Biochemist: The target is a Bacillus heme-degrading monooxygenase: MIIVNNQVRVEKGSADHLVKRFNKQGQVEFMEGFLGMEVWVTQQTTDYDEVTIHTRWNRKEDFVNWTKSQAFGDAHAHGKAKPEGLLKNKITYYEVQVTRPALQKKKA

The starting binder is an antibody Fv: VH: QVQLQESGPGLVKPSQTLSLTCTVSGYTGEYYNEWNWIRQHPGKGLEWIGYIKLLDITSYNPSLKSRVTISRDTSKNQFSLKLSSVTAADTAVYYCARRDYEDFYWGQGTLVTVSS VL: DVVMTQSPLSLPVTLGQPASISCRSSQSLVSEQGNNYLEWFQQRPGQSPRLLIYGGSNRASGVPDRFSGSGSGTDFTLKISRVEAEDVGVYYCYQTVILSHTFGQGTKLEIK

Where do they meet?

Structural biologist: All structures and binding effects here are computed, not measured. Numbering is sequential along each chain, and residues not marked heavy or light are the target's. Heavy Tyr31 and Tyr32 lie against Phe72, while heavy Leu54 and Leu55 cover Phe63. Heavy CDR3 meets the loop from His76 to Pro83, with salt bridges to Lys82. Light CDR1 hydrogen-bonds to Asp74 on a helix.

Biochemist: Briefly: heavy Y101E with light Y37L, and binding?

Structural biologist: The prediction is severe impairment. In the starting design, heavy Tyr101 rests against His76, Lys82 and Pro83, and light Tyr37 hydrogen-bonds to Asp74 and the helix backbone. Glutamate lacks the broad ring and leucine the hydroxyl. No reliable pose emerges, and either replacement could be responsible.

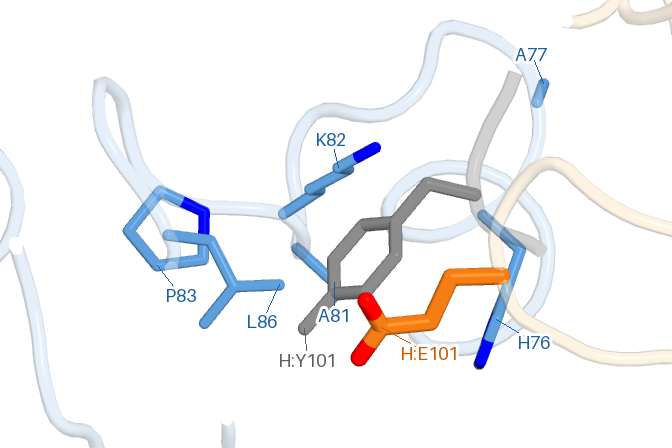
Heavy Y101E near His76, Lys82 and Pro83, with the old side chain gray, the new one orange and target residues blue. The close-ups each come from a single predicted structure, whose polar contacts are dashed; some don't hold up in repeat predictions, and the text doesn't count them.

Biochemist: Is heavy G29N with light V97I an upgrade over the parent, our best design so far?

Structural biologist: Yes, a predicted upgrade, and it becomes the parent. Heavy Gly29 in CDR1 only grazes Asn89, whereas asparagine hydrogen-bonds to it. The longer light Ile97 in CDR3 settles against Gln70, which valine hardly reaches. Heavy Thr28 also engages the strand from Leu87 to Asn89, though heavy Asp100 loses its salt bridge. Neither replacement can take sole credit.

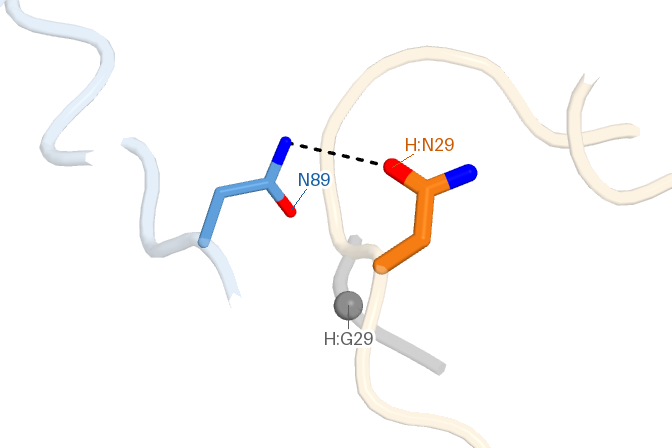
Heavy G29N beside Asn89.

Biochemist: What happens to binding with heavy L54E and D103S?

Structural biologist: It probably deteriorates. Heavy position 54 in CDR2 trades Phe63 and Thr67 for Ile91, bringing a charge to a nonpolar patch. Serine at heavy 103 gives up the Lys82 salt bridge, although heavy Asp100 regains its own. Both changes are plausible costs.

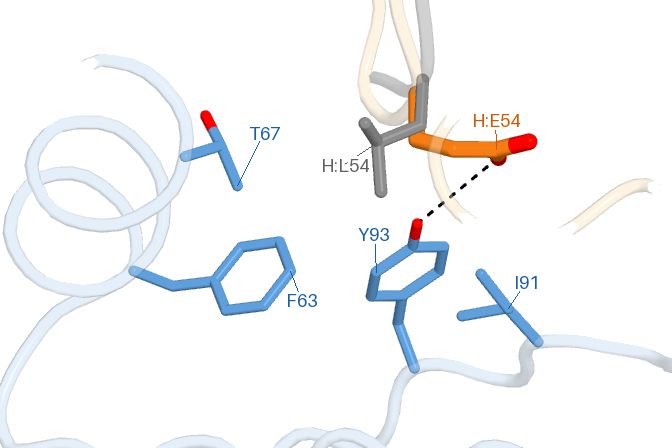
Heavy L54E among Phe63, Thr67, Ile91 and Tyr93.

Biochemist: Claim: heavy T28S with light L99R binds about as well as the parent. True or false?

Structural biologist: True, as modelled, so the parent stays. Serine retains threonine's hydroxyl and its contacts with Leu87, Lys88 and Asn89. Arginine at light 99 in CDR3 leans on Lys68 as leucine does, with no evident net penalty for the neighboring positive charges.

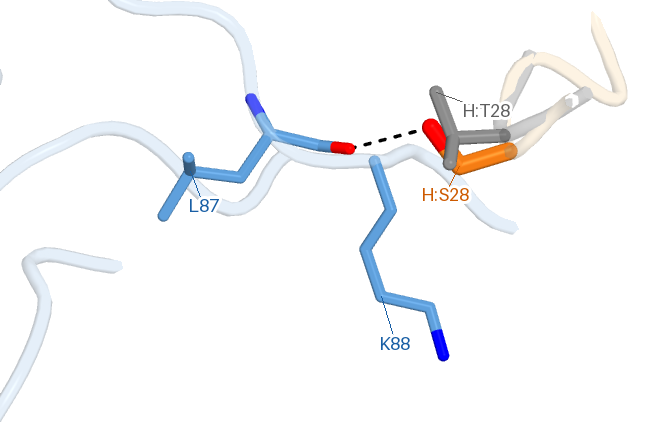
Heavy T28S beside Leu87 and Lys88.

Biochemist: True or false: heavy Y32E and L54V with light S31N would outperform the parent.

Structural biologist: False, it is expected to underperform badly. Glutamate at heavy 32 hydrogen-bonds to His76 but loses the tyrosine's contacts with Phe72 and Ala77. Heavy Val54 touches Ile91 instead of Phe63 and Thr67. Light Asn31 preserves the Asp74 bond while leaving Gln70. I suspect the lost nonpolar contact outweighs the new hydrogen bond.

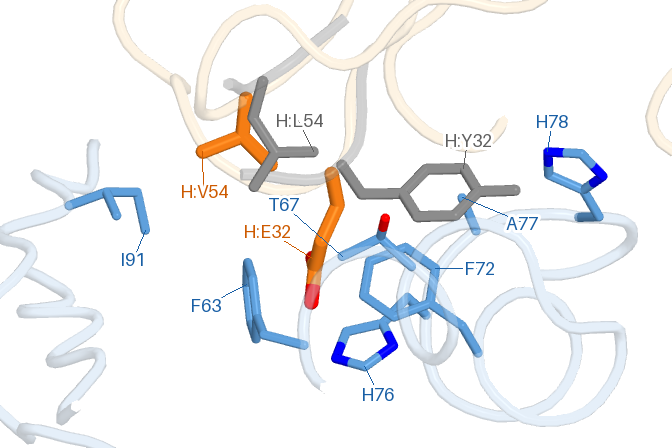
Heavy Y32E and L54V near Phe63, Phe72, His76 and Ile91.

Biochemist: Briefly: light L99V alone, and binding?

Structural biologist: No appreciable predicted effect, and the parent is unchanged. The shorter valine lets go of Lys68, suggesting that leucine's contact there contributes little.

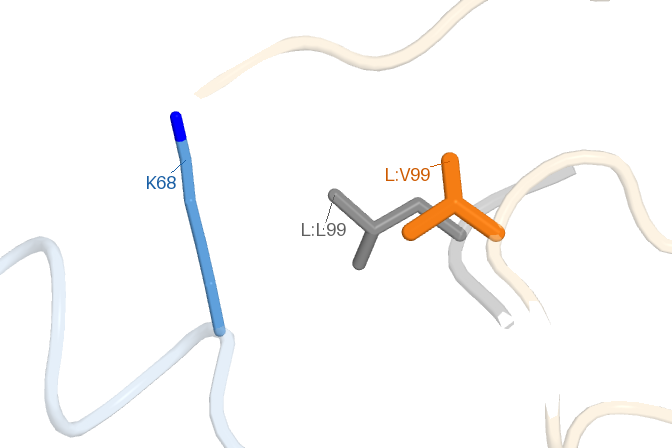
Light L99V beside Lys68.

Biochemist: Is heavy K53F an upgrade over the parent?

Structural biologist: Yes, the model favors it, making this the new parent. Heavy Lys53 in CDR2 touches Thr67 and hydrogen-bonds to its backbone; phenylalanine instead lies against Phe72. Heavy Tyr31 gains a bond to His76 and heavy Leu54 shifts onto Ile91, while heavy Asn29 loses its Asn89 bond. An aromatic ring seems to suit this nonpolar surface better than a charged chain.

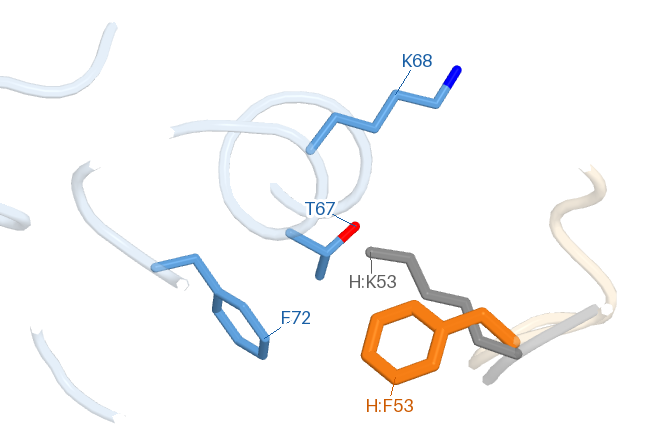
Heavy K53F near Thr67, Lys68 and Phe72.

Biochemist: What happens to binding with heavy T28R?

Structural biologist: It probably deteriorates sharply. Threonine holds the strand from Leu87 to Asn89, but arginine finds no lasting partner. Heavy Tyr31 also slips off Asn6, Phe72 and its His76 bond. A long cation may fit poorly beside Lys88 and displace the loop.

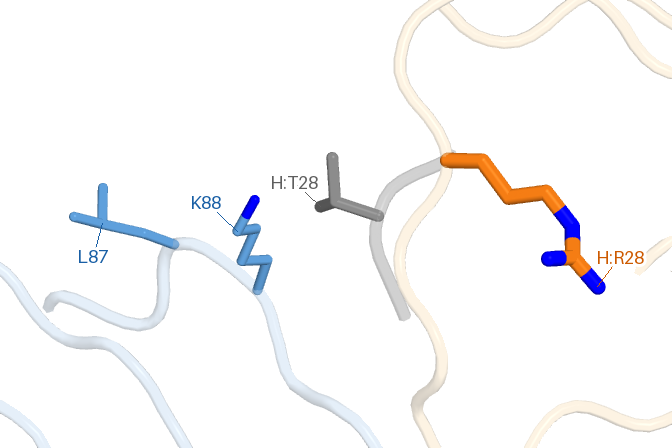
Heavy T28R beside Leu87 and Lys88.

Biochemist: Claim: heavy T28S with light L99V binds about as well as the parent. True or false?

Structural biologist: False; predicted binding is far worse. Light Val99 still touches Lys68, but heavy Ser28 loses the strand, and heavy Tyr31 leaves Phe72 and His76. Both replacements appear harmless on the previous parent, so tolerance may depend on context. The contacts don't reveal why such small changes shift the pose.

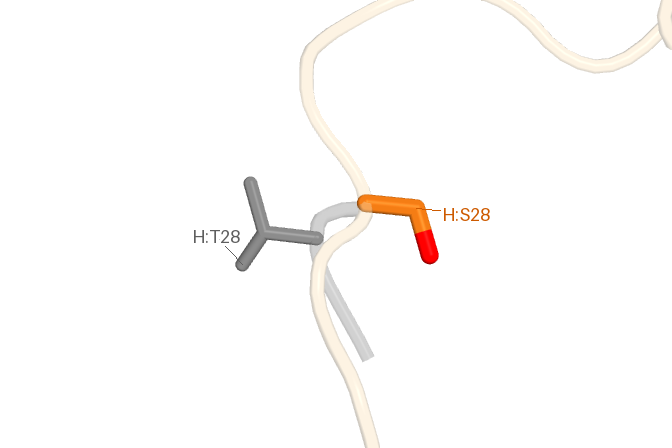
Heavy T28S, with the old binder laid onto the new pose and no target residue close enough to draw.

Biochemist: True or false: heavy T28S, L55I and E102R together would outperform the parent.

Structural biologist: False, they are predicted to tie, so the parent stands. Heavy Ser28 only brushes Leu87, and heavy Ile55 loses leucine's contacts with Lys60, Phe63 and Tyr93. Arginine at heavy 102 in CDR3 keeps Ala81 and exchanges a bond to the Lys82 backbone for contact with Lys80. A new salt bridge between heavy Asp56 and Lys60 may help offset the losses.

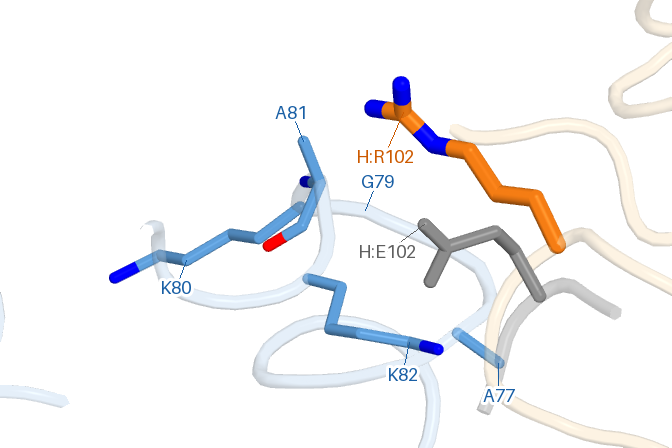
Heavy E102R near Lys80, Ala81 and Lys82.

Biochemist: Briefly: heavy Y32I and L54M with light Y37L, and binding?

Structural biologist: Greatly impaired, by prediction. Heavy Met54 extends beyond Ile91 to Phe63 and Phe72, but heavy Ile32 retains only His76. Light Leu37 keeps His78 yet cannot make the tyrosine's hydrogen bonds, and light Asn35 also releases Asp74. Extra nonpolar contact apparently cannot make up for those losses.

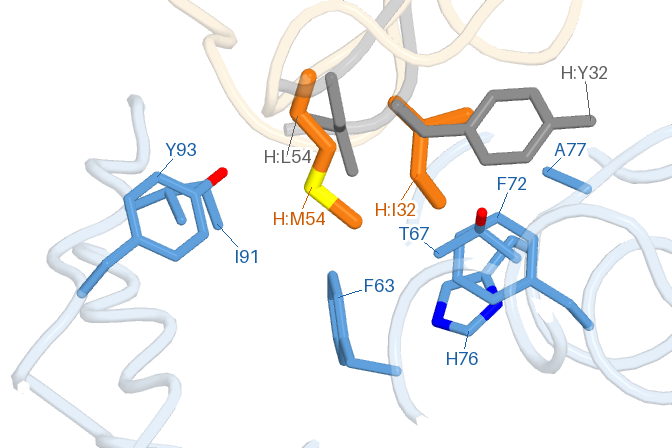
Heavy L54M and Y32I near Phe63, Phe72, His76 and Ile91.

Biochemist: Is heavy I57Y with light E32D an upgrade over the parent?

Structural biologist: No, a computed downgrade. Heavy Ile57 in CDR2 sits on Val64, whereas the bulkier tyrosine moves to Lys68, and heavy Tyr31 loses its His76 bond. Light position 32 scarcely reaches Gln70 with either acid, so the heavy replacement is the likelier cause.

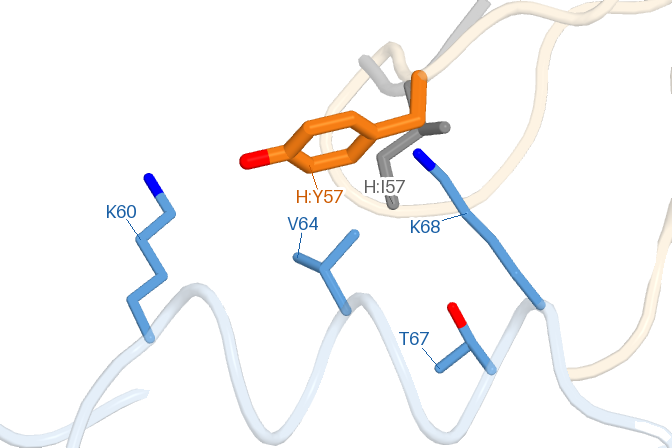
Heavy I57Y near Val64 and Lys68.

Biochemist: What happens to binding with heavy L54T alone?

Structural biologist: It probably weakens. Leucine nestles against Ile91, while the shorter, more polar threonine hardly reaches it. That suggests this position needs nonpolar reach.

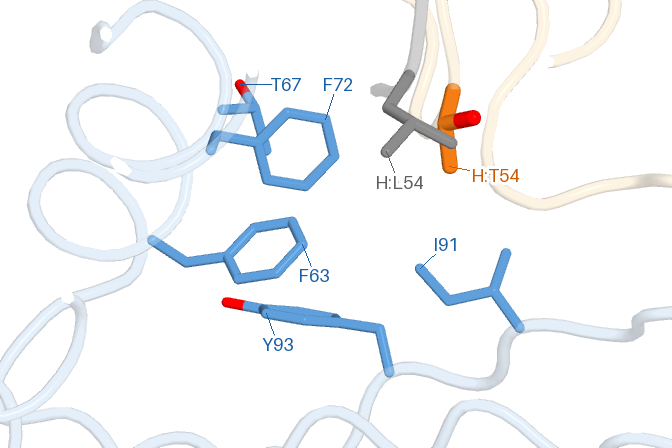
Heavy L54T near Phe63, Phe72 and Ile91.

Biochemist: Claim: heavy Y32T and Y101L with light E39T binds about as well as the parent. True or false?

Structural biologist: False; it is expected to bind far worse, and no dependable pose forms. In the parent, heavy Tyr32 covers Phe72, His76 and Ala77, and heavy Tyr101 contacts Lys82 and Pro83 and bonds to Asn89. Light Glu39 merely grazes His78, so I suspect the missing rings.

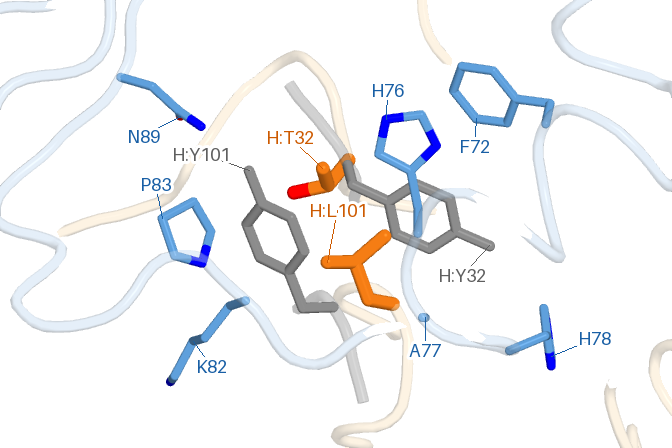
Heavy Y101L and Y32T, laid onto the parent's pose, near Phe72, His76, Lys82 and Pro83.

Biochemist: True or false: heavy Y31Q with Y32W would outperform the parent.

Structural biologist: False, the model has it underperforming. Heavy Trp32 spreads over Asn6, Phe63, Phe72, His76 and Ile91, partly taking over from heavy Tyr31, whose glutamine replacement only skims Ile91. Heavy Thr28 loses its strand hydrogen bonds too. One large ring seems an incomplete substitute for two tyrosines.

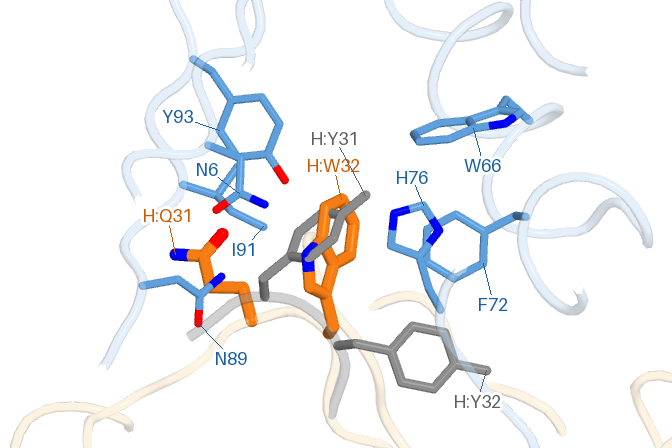
Heavy Y32W and Y31Q near Asn6, Phe72, His76 and Ile91.

Biochemist: Briefly: heavy E34S and E102R with light L99V, and binding?

Structural biologist: Predicted binding improves, and all three carry forward. Heavy Arg102 hydrogen-bonds to the backbone of Ala77 and Lys80, replacing glutamate's contacts with Ala81 and Lys82; arginine is a good donor to exposed carbonyls. Heavy position 34 in CDR1 has no stable target contact either way, and light Val99 stays on Lys68. Heavy Thr28 leaves the strand as heavy Tyr31 gains Val8 and Pro83. Heavy E102R also appears in a tie, so I cannot credit it alone.

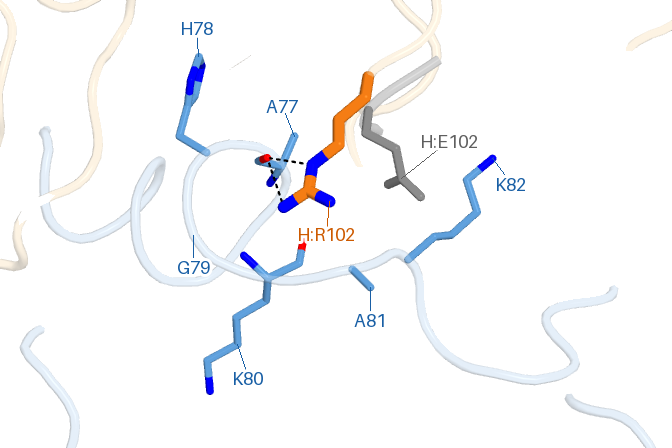
Heavy E102R near Ala77, Lys80, Ala81 and Lys82.

Biochemist: Which design is best overall?

Structural biologist: That one, with heavy G29N, E34S, K53F and E102R and light V97I and L99V. It has a confidently modelled interface and is predicted to bind far better than the start: VH: QVQLQESGPGLVKPSQTLSLTCTVSGYTNEYYNSWNWIRQHPGKGLEWIGYIFLLDITSYNPSLKSRVTISRDTSKNQFSLKLSSVTAADTAVYYCARRDYRDFYWGQGTLVTVSS VL: DVVMTQSPLSLPVTLGQPASISCRSSQSLVSEQGNNYLEWFQQRPGQSPRLLIYGGSNRASGVPDRFSGSGSGTDFTLKISRVEAEDVGVYYCYQTIIVSHTFGQGTKLEIK

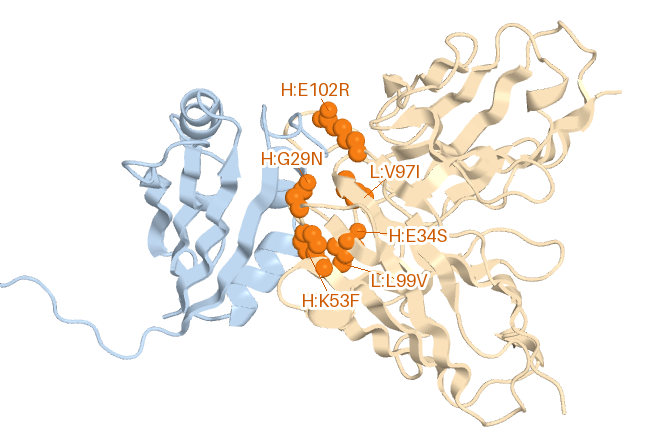
The final complex, with the target pale blue, the binder pale orange and side chains that differ from the start as orange spheres.

Biochemist: What does this target want from a binder?

Structural biologist: The predictions favor nonpolar cover over Phe63, Val64, Phe72 and Ile91: phenylalanine at heavy 53 and sizeable aliphatic side chains at heavy 54, 55 and 57. The single replacements at heavy 53 and 54 give the clearest evidence.

They also favor keeping tyrosines at heavy 31, 32 and 101, against the strands, Phe72 and the His76 loop, and at light 37, which joins light Ser31 and Asn35 in hydrogen-bonding to Asp74. Every design lacking one of these tyrosines fares worse, though always with other replacements present. In the best design, heavy Arg102 donates hydrogen bonds to the loop backbone and heavy Asp100 pairs with Lys82. Light 99 looks comparatively permissive.

They argue against arginine at heavy 28, short or charged side chains at heavy 54, and assuming that a replacement tolerated in one parent is harmless in the next.